# Side-chain changes in a nanobody against a transcription elongation factor

Our target is a transcription elongation factor from Acetobacteraceae. The site is built mostly from loops around a short helical stretch, and it mixes hydrophobic patches with acidic side chains.

Here is the target: MSRAFVSEEAEENRASAVPERPVSAHPNLVTPNGLALIDSALASAQAALADTASDDTVRPRRLRDLRYWQARRATAMPIEARTSAPDEVVFGVLVTVKRGRTTSHFRIVGEDEADPAQGLLSYISPLAAALLGAEAGETVEIEGREPVQVLAIDV

And here is our starting nanobody: QLQLQESGPGLVKPSETLSLTCTVSGGSINRFLVSVGWIRQPPGKGLEWIGHIWYNGSTNYNPSLENRVTISVDTSKNQFSLKLSSVTAADTAVYYCARTWYVFLIGPIRTVRGQGTLVTVSS

The two are predicted to dock like this:
Amino acid sequence: MSRAFVSEEAEENRASAVPERPVSAHPNLVTPNGLALIDSALASAQAALADTASDDTVRPRRLRDLRYWQARRATAMPIEARTSAPDEVVFGVLVTVKRGRTTSHFRIVGEDEADPAQGLLSYISPLAAALLGAEAGETVEIEGREPVQVLAIDV
Amino acid sequence: QLQLQESGPGLVKPSETLSLTCTVSGGSINRFLVSVGWIRQPPGKGLEWIGHIWYNGSTNYNPSLENRVTISVDTSKNQFSLKLSSVTAADTAVYYCARTWYVFLIGPIRTVRGQGTLVTVSS
């Protein structure tokens, strides 16, 4: 049972030069939406593997993807959605900032949920790291860039 | 506004235990990515890190002190403490409490420190 599964996975990894997908060393903080995205990605990886014939050349890639999402789900640290704005920027909040003449809105999220085009900043990004712990009204500096002023912190 | 305030005896006899408390206002000490801890500066010397305790209860101590130091938290009072046992004159220093935001592989990103309290170890 478990020996057969492990043997099959080990054999396919040896037979294929599919590069392992690196798993972040940072704590895997997730919002409720981030956890849902990981669960969905894990389910999709499981389904894709189940549909793959044992001799299919794509199978090693499907196993690699499954291992990645299994690791992400196993290390996920869910952070409850807040019901009220905190006194400082923390994981999961919506931050309104001013940089020069531009006002922007960012939510600080986990690595898998990050999408800068949608205003979703990974908490390990330079901008998010500079904002963590800042209070409304505070100006933070990022080396080599215009200062960023925190205008508001919302849920 | 986040503020840290040290409190405790300013004079401690040799071989006794130095005990300090830090009271934090304007920010929780029990928060993801936050650690709280202690630093000291002996007269005429640079700053020496003593140790810290993380939001999950993990502690890290300066190896030179680890056999004598305990850092603990009281989240209900938003306070944390230092106990340093078996003190000698070498432990005379200004002691500062500190609260630090860390991103693991990036390191400390924001530290707020108390004003410091002098503790003298003397007969």

Residues are numbered sequentially along each chain, not by an antibody scheme. Every structure and every effect on binding here is computed rather than measured. Each step changes the parent sequence, meaning the best design so far.

## I106Y

In the I106Y variant, the predicted interaction with the target is strengthened. The isoleucine, in CDR3, only grazes target I124. Tyrosine rests against I124 and A129 and hydrogen-bonds to the I124 backbone, so its longer reach and polar tip probably both help. This becomes the parent sequence.

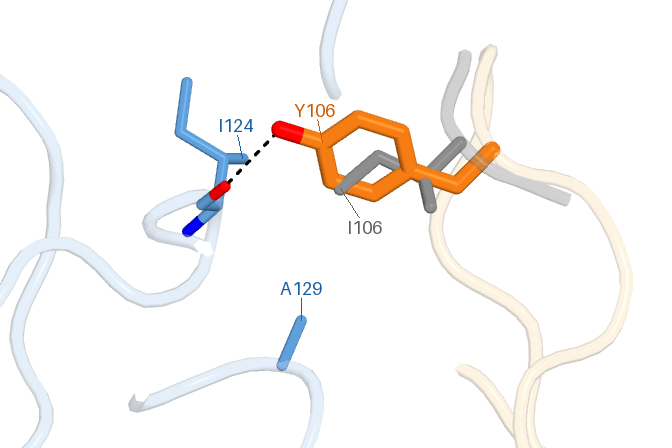
I106Y beside target I124 and A129, with the old side chain gray, the new one orange and target residues blue. In every panel, a dashed line is a polar contact in that particular model; a bond that most other predictions lack is treated as absent in the text.

## I109F

We make the change I109F, and the predicted outcome is a steep decline in binding. This CDR3 isoleucine sits against target L132, whereas the phenylalanine variant cannot be placed reliably. Perhaps the ring is too bulky here. We keep isoleucine.

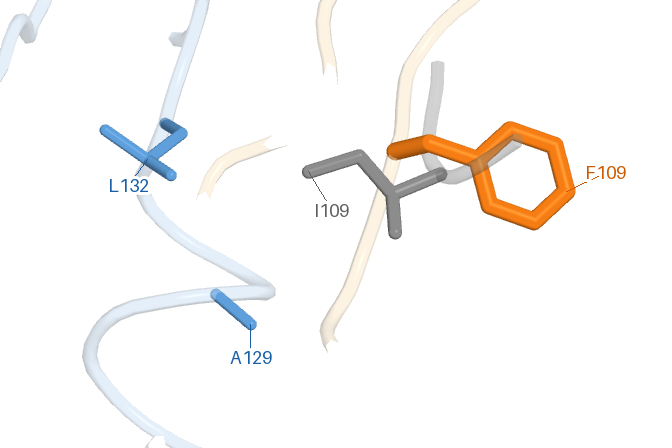
I109F laid onto the parent's pose, with target A129 and L132.

## G27I and R99Y

We try G27I with R99Y, and modelled binding drops sharply. In the parent, G27 of CDR1 brushes target E88, while R99 of CDR3 forms a salt bridge with it. The variant has no dependable pose. Losing the charge is a plausible cause, though this step cannot separate the changes. Neither is kept.

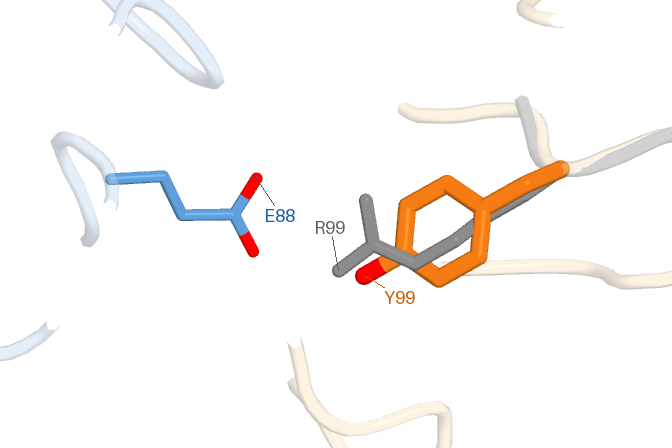
R99Y laid onto the parent's pose, with target E88.

## R99K

The outcome of R99K is a large predicted loss of binding. Lysine keeps the positive charge, yet the complex again becomes uncertain. This suggests that the bridge to target E88 needs the reach or forked geometry of arginine, which stays.

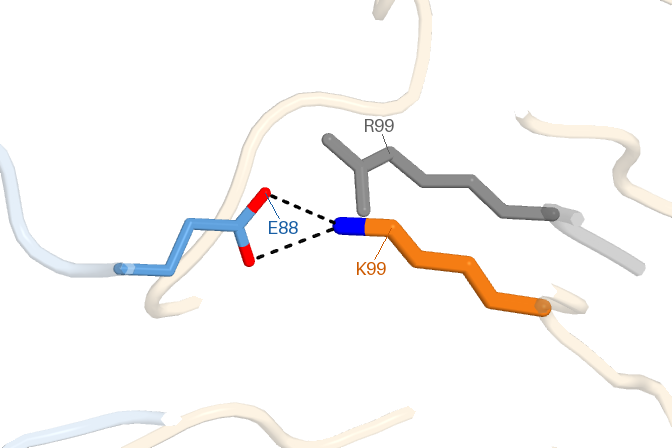
R99K with target E88.

## F32P

For mutant F32P, computed binding is greatly enhanced. The CDR1 phenylalanine lies against target L29, M77 and I79, and proline retains L29 and I79. The contacts alone do not explain the gain, but proline restricts the backbone and may hold the loop in a suitable shape. We carry it forward.

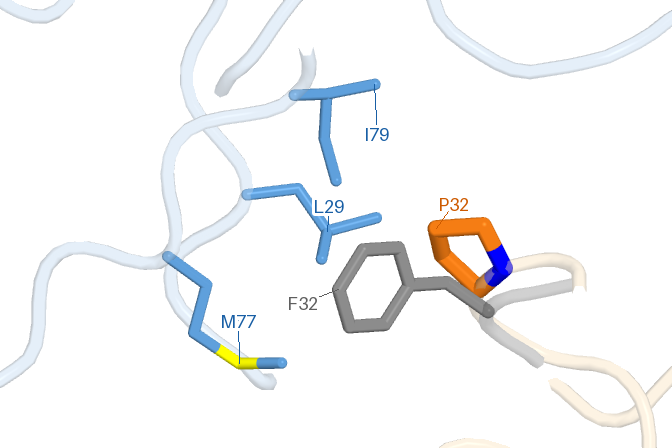
F32P with target L29, M77 and I79.

## R31T and R110F

Given R31T and R110F, predicted binding falls steeply. In CDR1, R31 forms salt bridges with target D87 and E88 and touches V90, though it sits near the like-charged R82. In CDR3, R110 pairs with target E138, lies along G133 and A134, and hydrogen-bonds to the backbone of A130 and L132. Neither replacement can form a salt bridge, and no convincing binding arrangement emerges. The parent sequence stands.

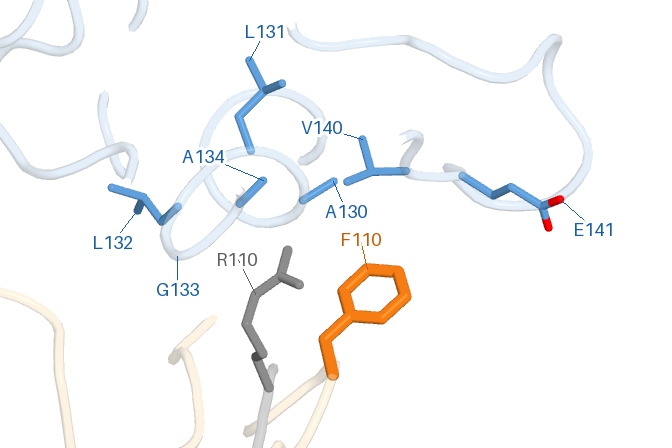
R110F with target A130 through A134, V140 and E141.

## R31W and L33Y

In the variant with R31W and L33Y, both in CDR1, the modelled interaction is much weaker. Tryptophan gives up the salt bridges and leans on target I79 and V90. Tyrosine keeps leucine's contact with target L29 but trades Y123 for F91 and L132, adding a hydrogen bond to the F91 backbone. These new contacts apparently fail to compensate, and either change could be responsible. We discard both.

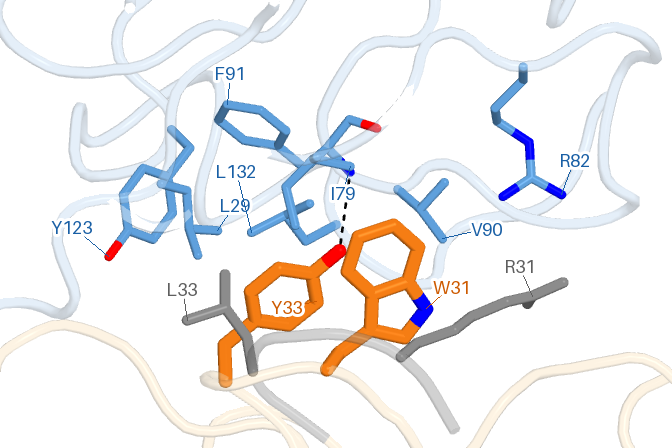
R31W and L33Y among target residues including L29, I79, V90, F91 and Y123.

## R31L and F104P

We change the binder by R31L and F104P, and the predicted outcome is an improvement. Leucine keeps the contact with target V90, shedding both the salt bridges and the possible repulsion from R82. In CDR3, phenylalanine touches target A25 and H26, while proline meets H26, Y123 and I124. Its neighbors adjust too: V103 gains target A129, L105 gains I124, and Y106 swaps I124 for P126. We cannot credit either change alone, and both join the parent sequence.

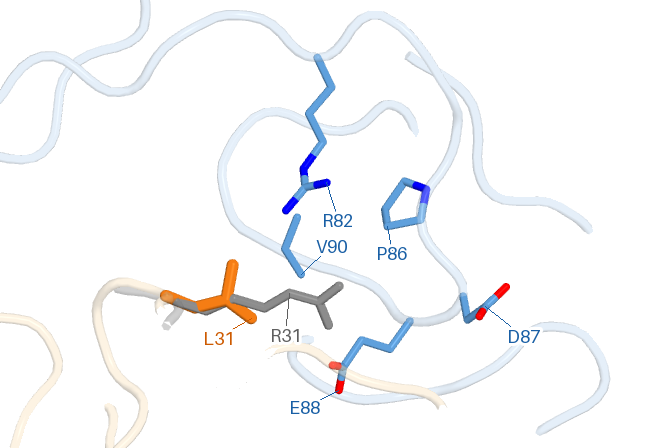
R31L with target R82, P86, D87, E88 and V90.

## R110N

We try R110N, and binding drops heavily in the prediction. Asparagine makes a hydrogen bond to the backbone of target G133, but the E138 salt bridge and the bonds to A130 and L132 vanish. The binder's W101, L105 and I109 also lose contacts. A short, neutral amide seems unable to span what arginine spans, so R110 stays.

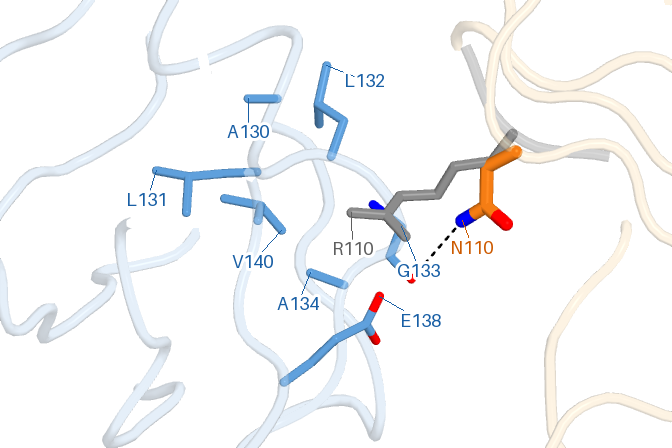
R110N with target A130 through A134, E138 and V140.

## G26N

The outcome of G26N is no real change in computed binding. Glycine and asparagine alike only skim target D87, suggesting that this CDR1 position is peripheral. The binder's Y55 loses its contact with target M77 at no evident cost. We keep glycine.

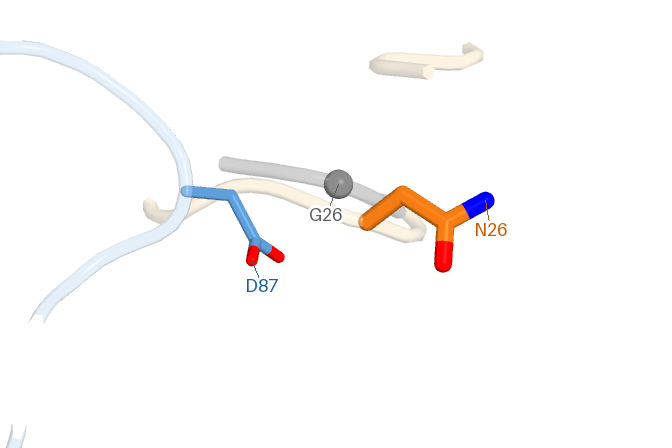
G26N with target D87.

## W54Y

For mutant W54Y, predicted binding is preserved. Neither aromatic ring makes a lasting contact from this CDR2 position, which probably explains the tolerance. The parent sequence is unchanged.

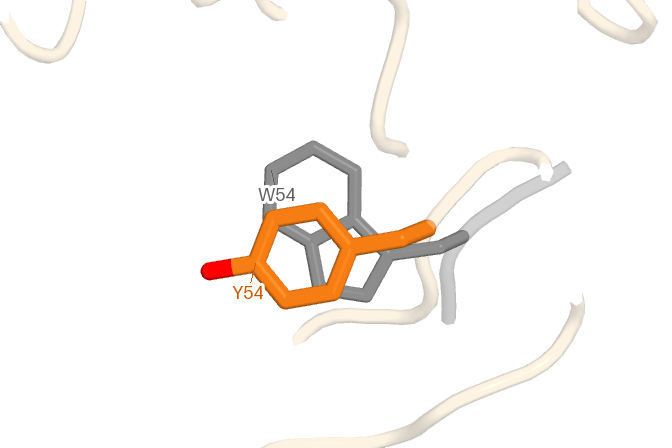
W54Y, with no target residue near enough to draw.

## L33F

Given L33F, modelled binding drops a long way. Phenylalanine keeps leucine's contacts with target L29 and Y123 and adds P27. Elsewhere, Y106 regains target I124, but P104 loses Y123 and Y55 loses M77. The larger ring may nudge the loops out of place, which would also fit the earlier variant containing L33Y. Leucine stays.

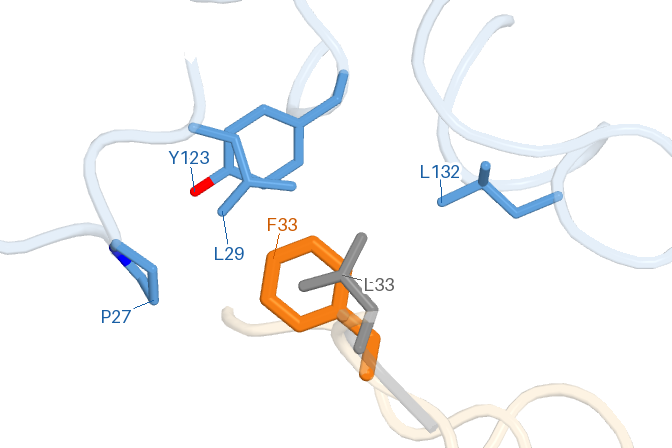
L33F with target P27, L29, Y123 and L132.

## S58I and L105G

In the variant with S58I and L105G, the predicted interaction is about the same. Position 58, in CDR2, has no stable contact either way. In CDR3, glycine gives up leucine's contacts with target H26 and I124, while neighboring P104 picks up target P27. That leucine looks dispensable, although the changes could offset each other. Neither is carried forward.

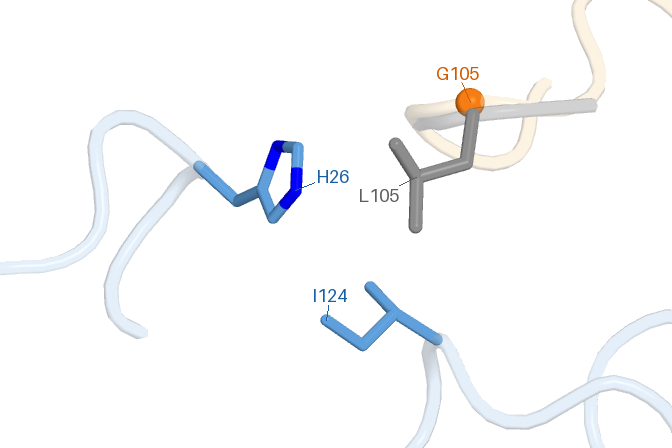
L105G with target H26 and I124.

## V103Y and Y106H

We make two CDR3 changes, V103Y and Y106H, and the computed outcome is a large decline. Position 103 still touches target A129. Histidine, however, loses tyrosine's hydrogen bond to target I124 and its contacts with S125, P126 and A129. The binder's P104, L105 and I109 lose contacts as well. That points toward Y106H, but the added bulk at 103 may contribute. We keep neither.

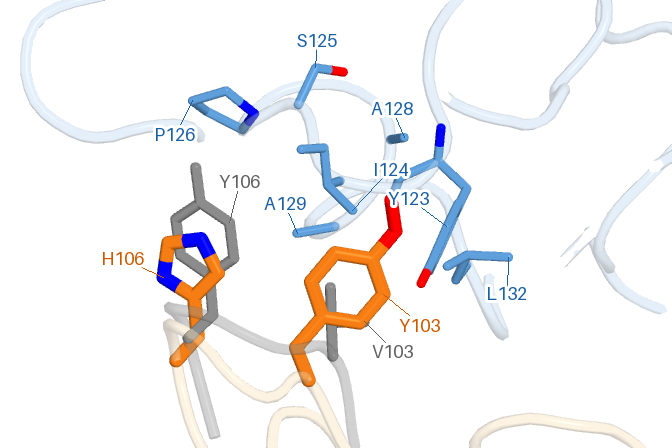
V103Y and Y106H among target residues including I124, S125, P126 and A129.

## L105A and R110Y

We try L105A with R110Y, and predicted binding falls sharply. Alanine scarcely reaches target H26 and I124, and tyrosine replaces arginine's whole polar network with a glancing contact at G133. Since glycine is tolerated at 105 alongside S58I, while R110N alone is costly, R110Y is the likelier cause. Both changes are dropped.

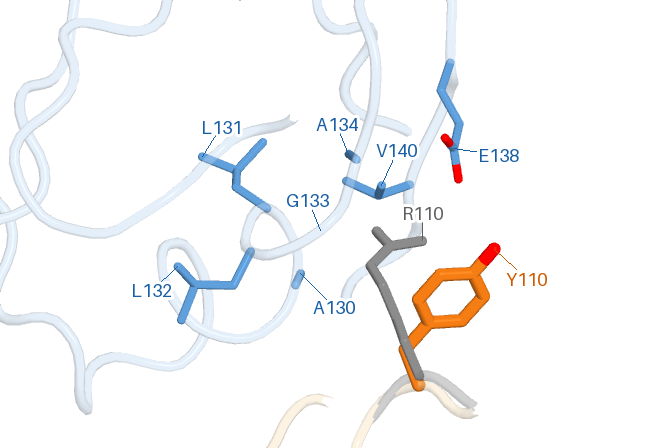
R110Y with target A130 through A134, E138 and V140.

## P104S

Given P104S, expected binding stays level. Serine exchanges proline's packing against target H26, Y123 and I124 for a hydrogen bond to H26. Meanwhile the binder's V103 moves from target A129 onto Y123 and I124, possibly making up the difference. We retain proline.

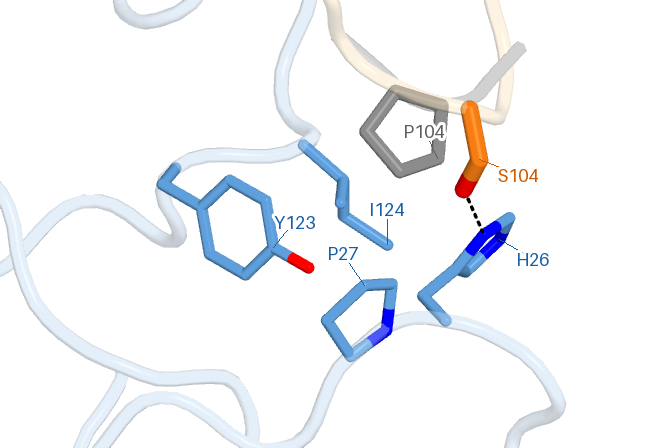
P104S with target H26, P27, Y123 and I124.

## The design with R31L, F32P, F104P and I106Y

The best design of the series has a confidently modelled interface and is predicted to bind far better than the start.

Its sequence is: QLQLQESGPGLVKPSETLSLTCTVSGGSINLPLVSVGWIRQPPGKGLEWIGHIWYNGSTNYNPSLENRVTISVDTSKNQFSLKLSSVTAADTAVYYCARTWYVPLYGPIRTVRGQGTLVTVSS

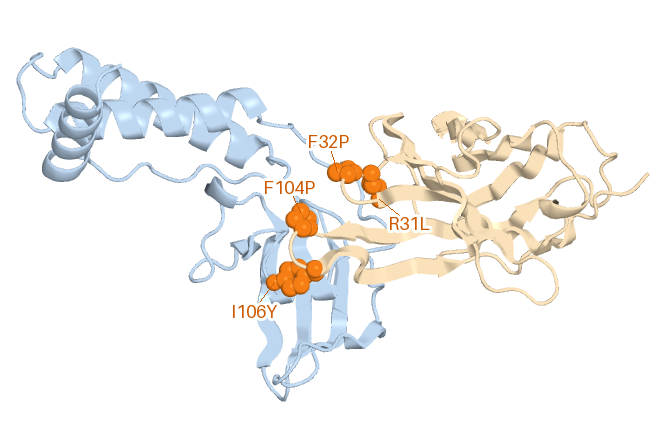
The whole final complex, with the target pale blue, the binder pale orange and side chains that differ from the start as orange spheres.

So what does this target want? The predictions favor arginines at binder positions 99 and 110, one pairing with target E88 and the other with E138 and the nearby backbone. They favor tyrosine at 106, bonding to the backbone of target I124, and proline at 32, against target L29 and I79. The binder's W101 stretches from target E88 and V90 to L132 and G133, though no step tests it.

At the hydrophobic contacts, the predictions prefer aliphatic side chains: leucine at 33 and isoleucine at 109. Leucine at 31 and proline at 104 are favored as a pair, with serine also acceptable at 104. Positions 26, 54, 58 and 105 appear more forgiving. What the predictions advise against is putting aromatic rings at 33 or 109, replacing R110, or exchanging R99 even for lysine.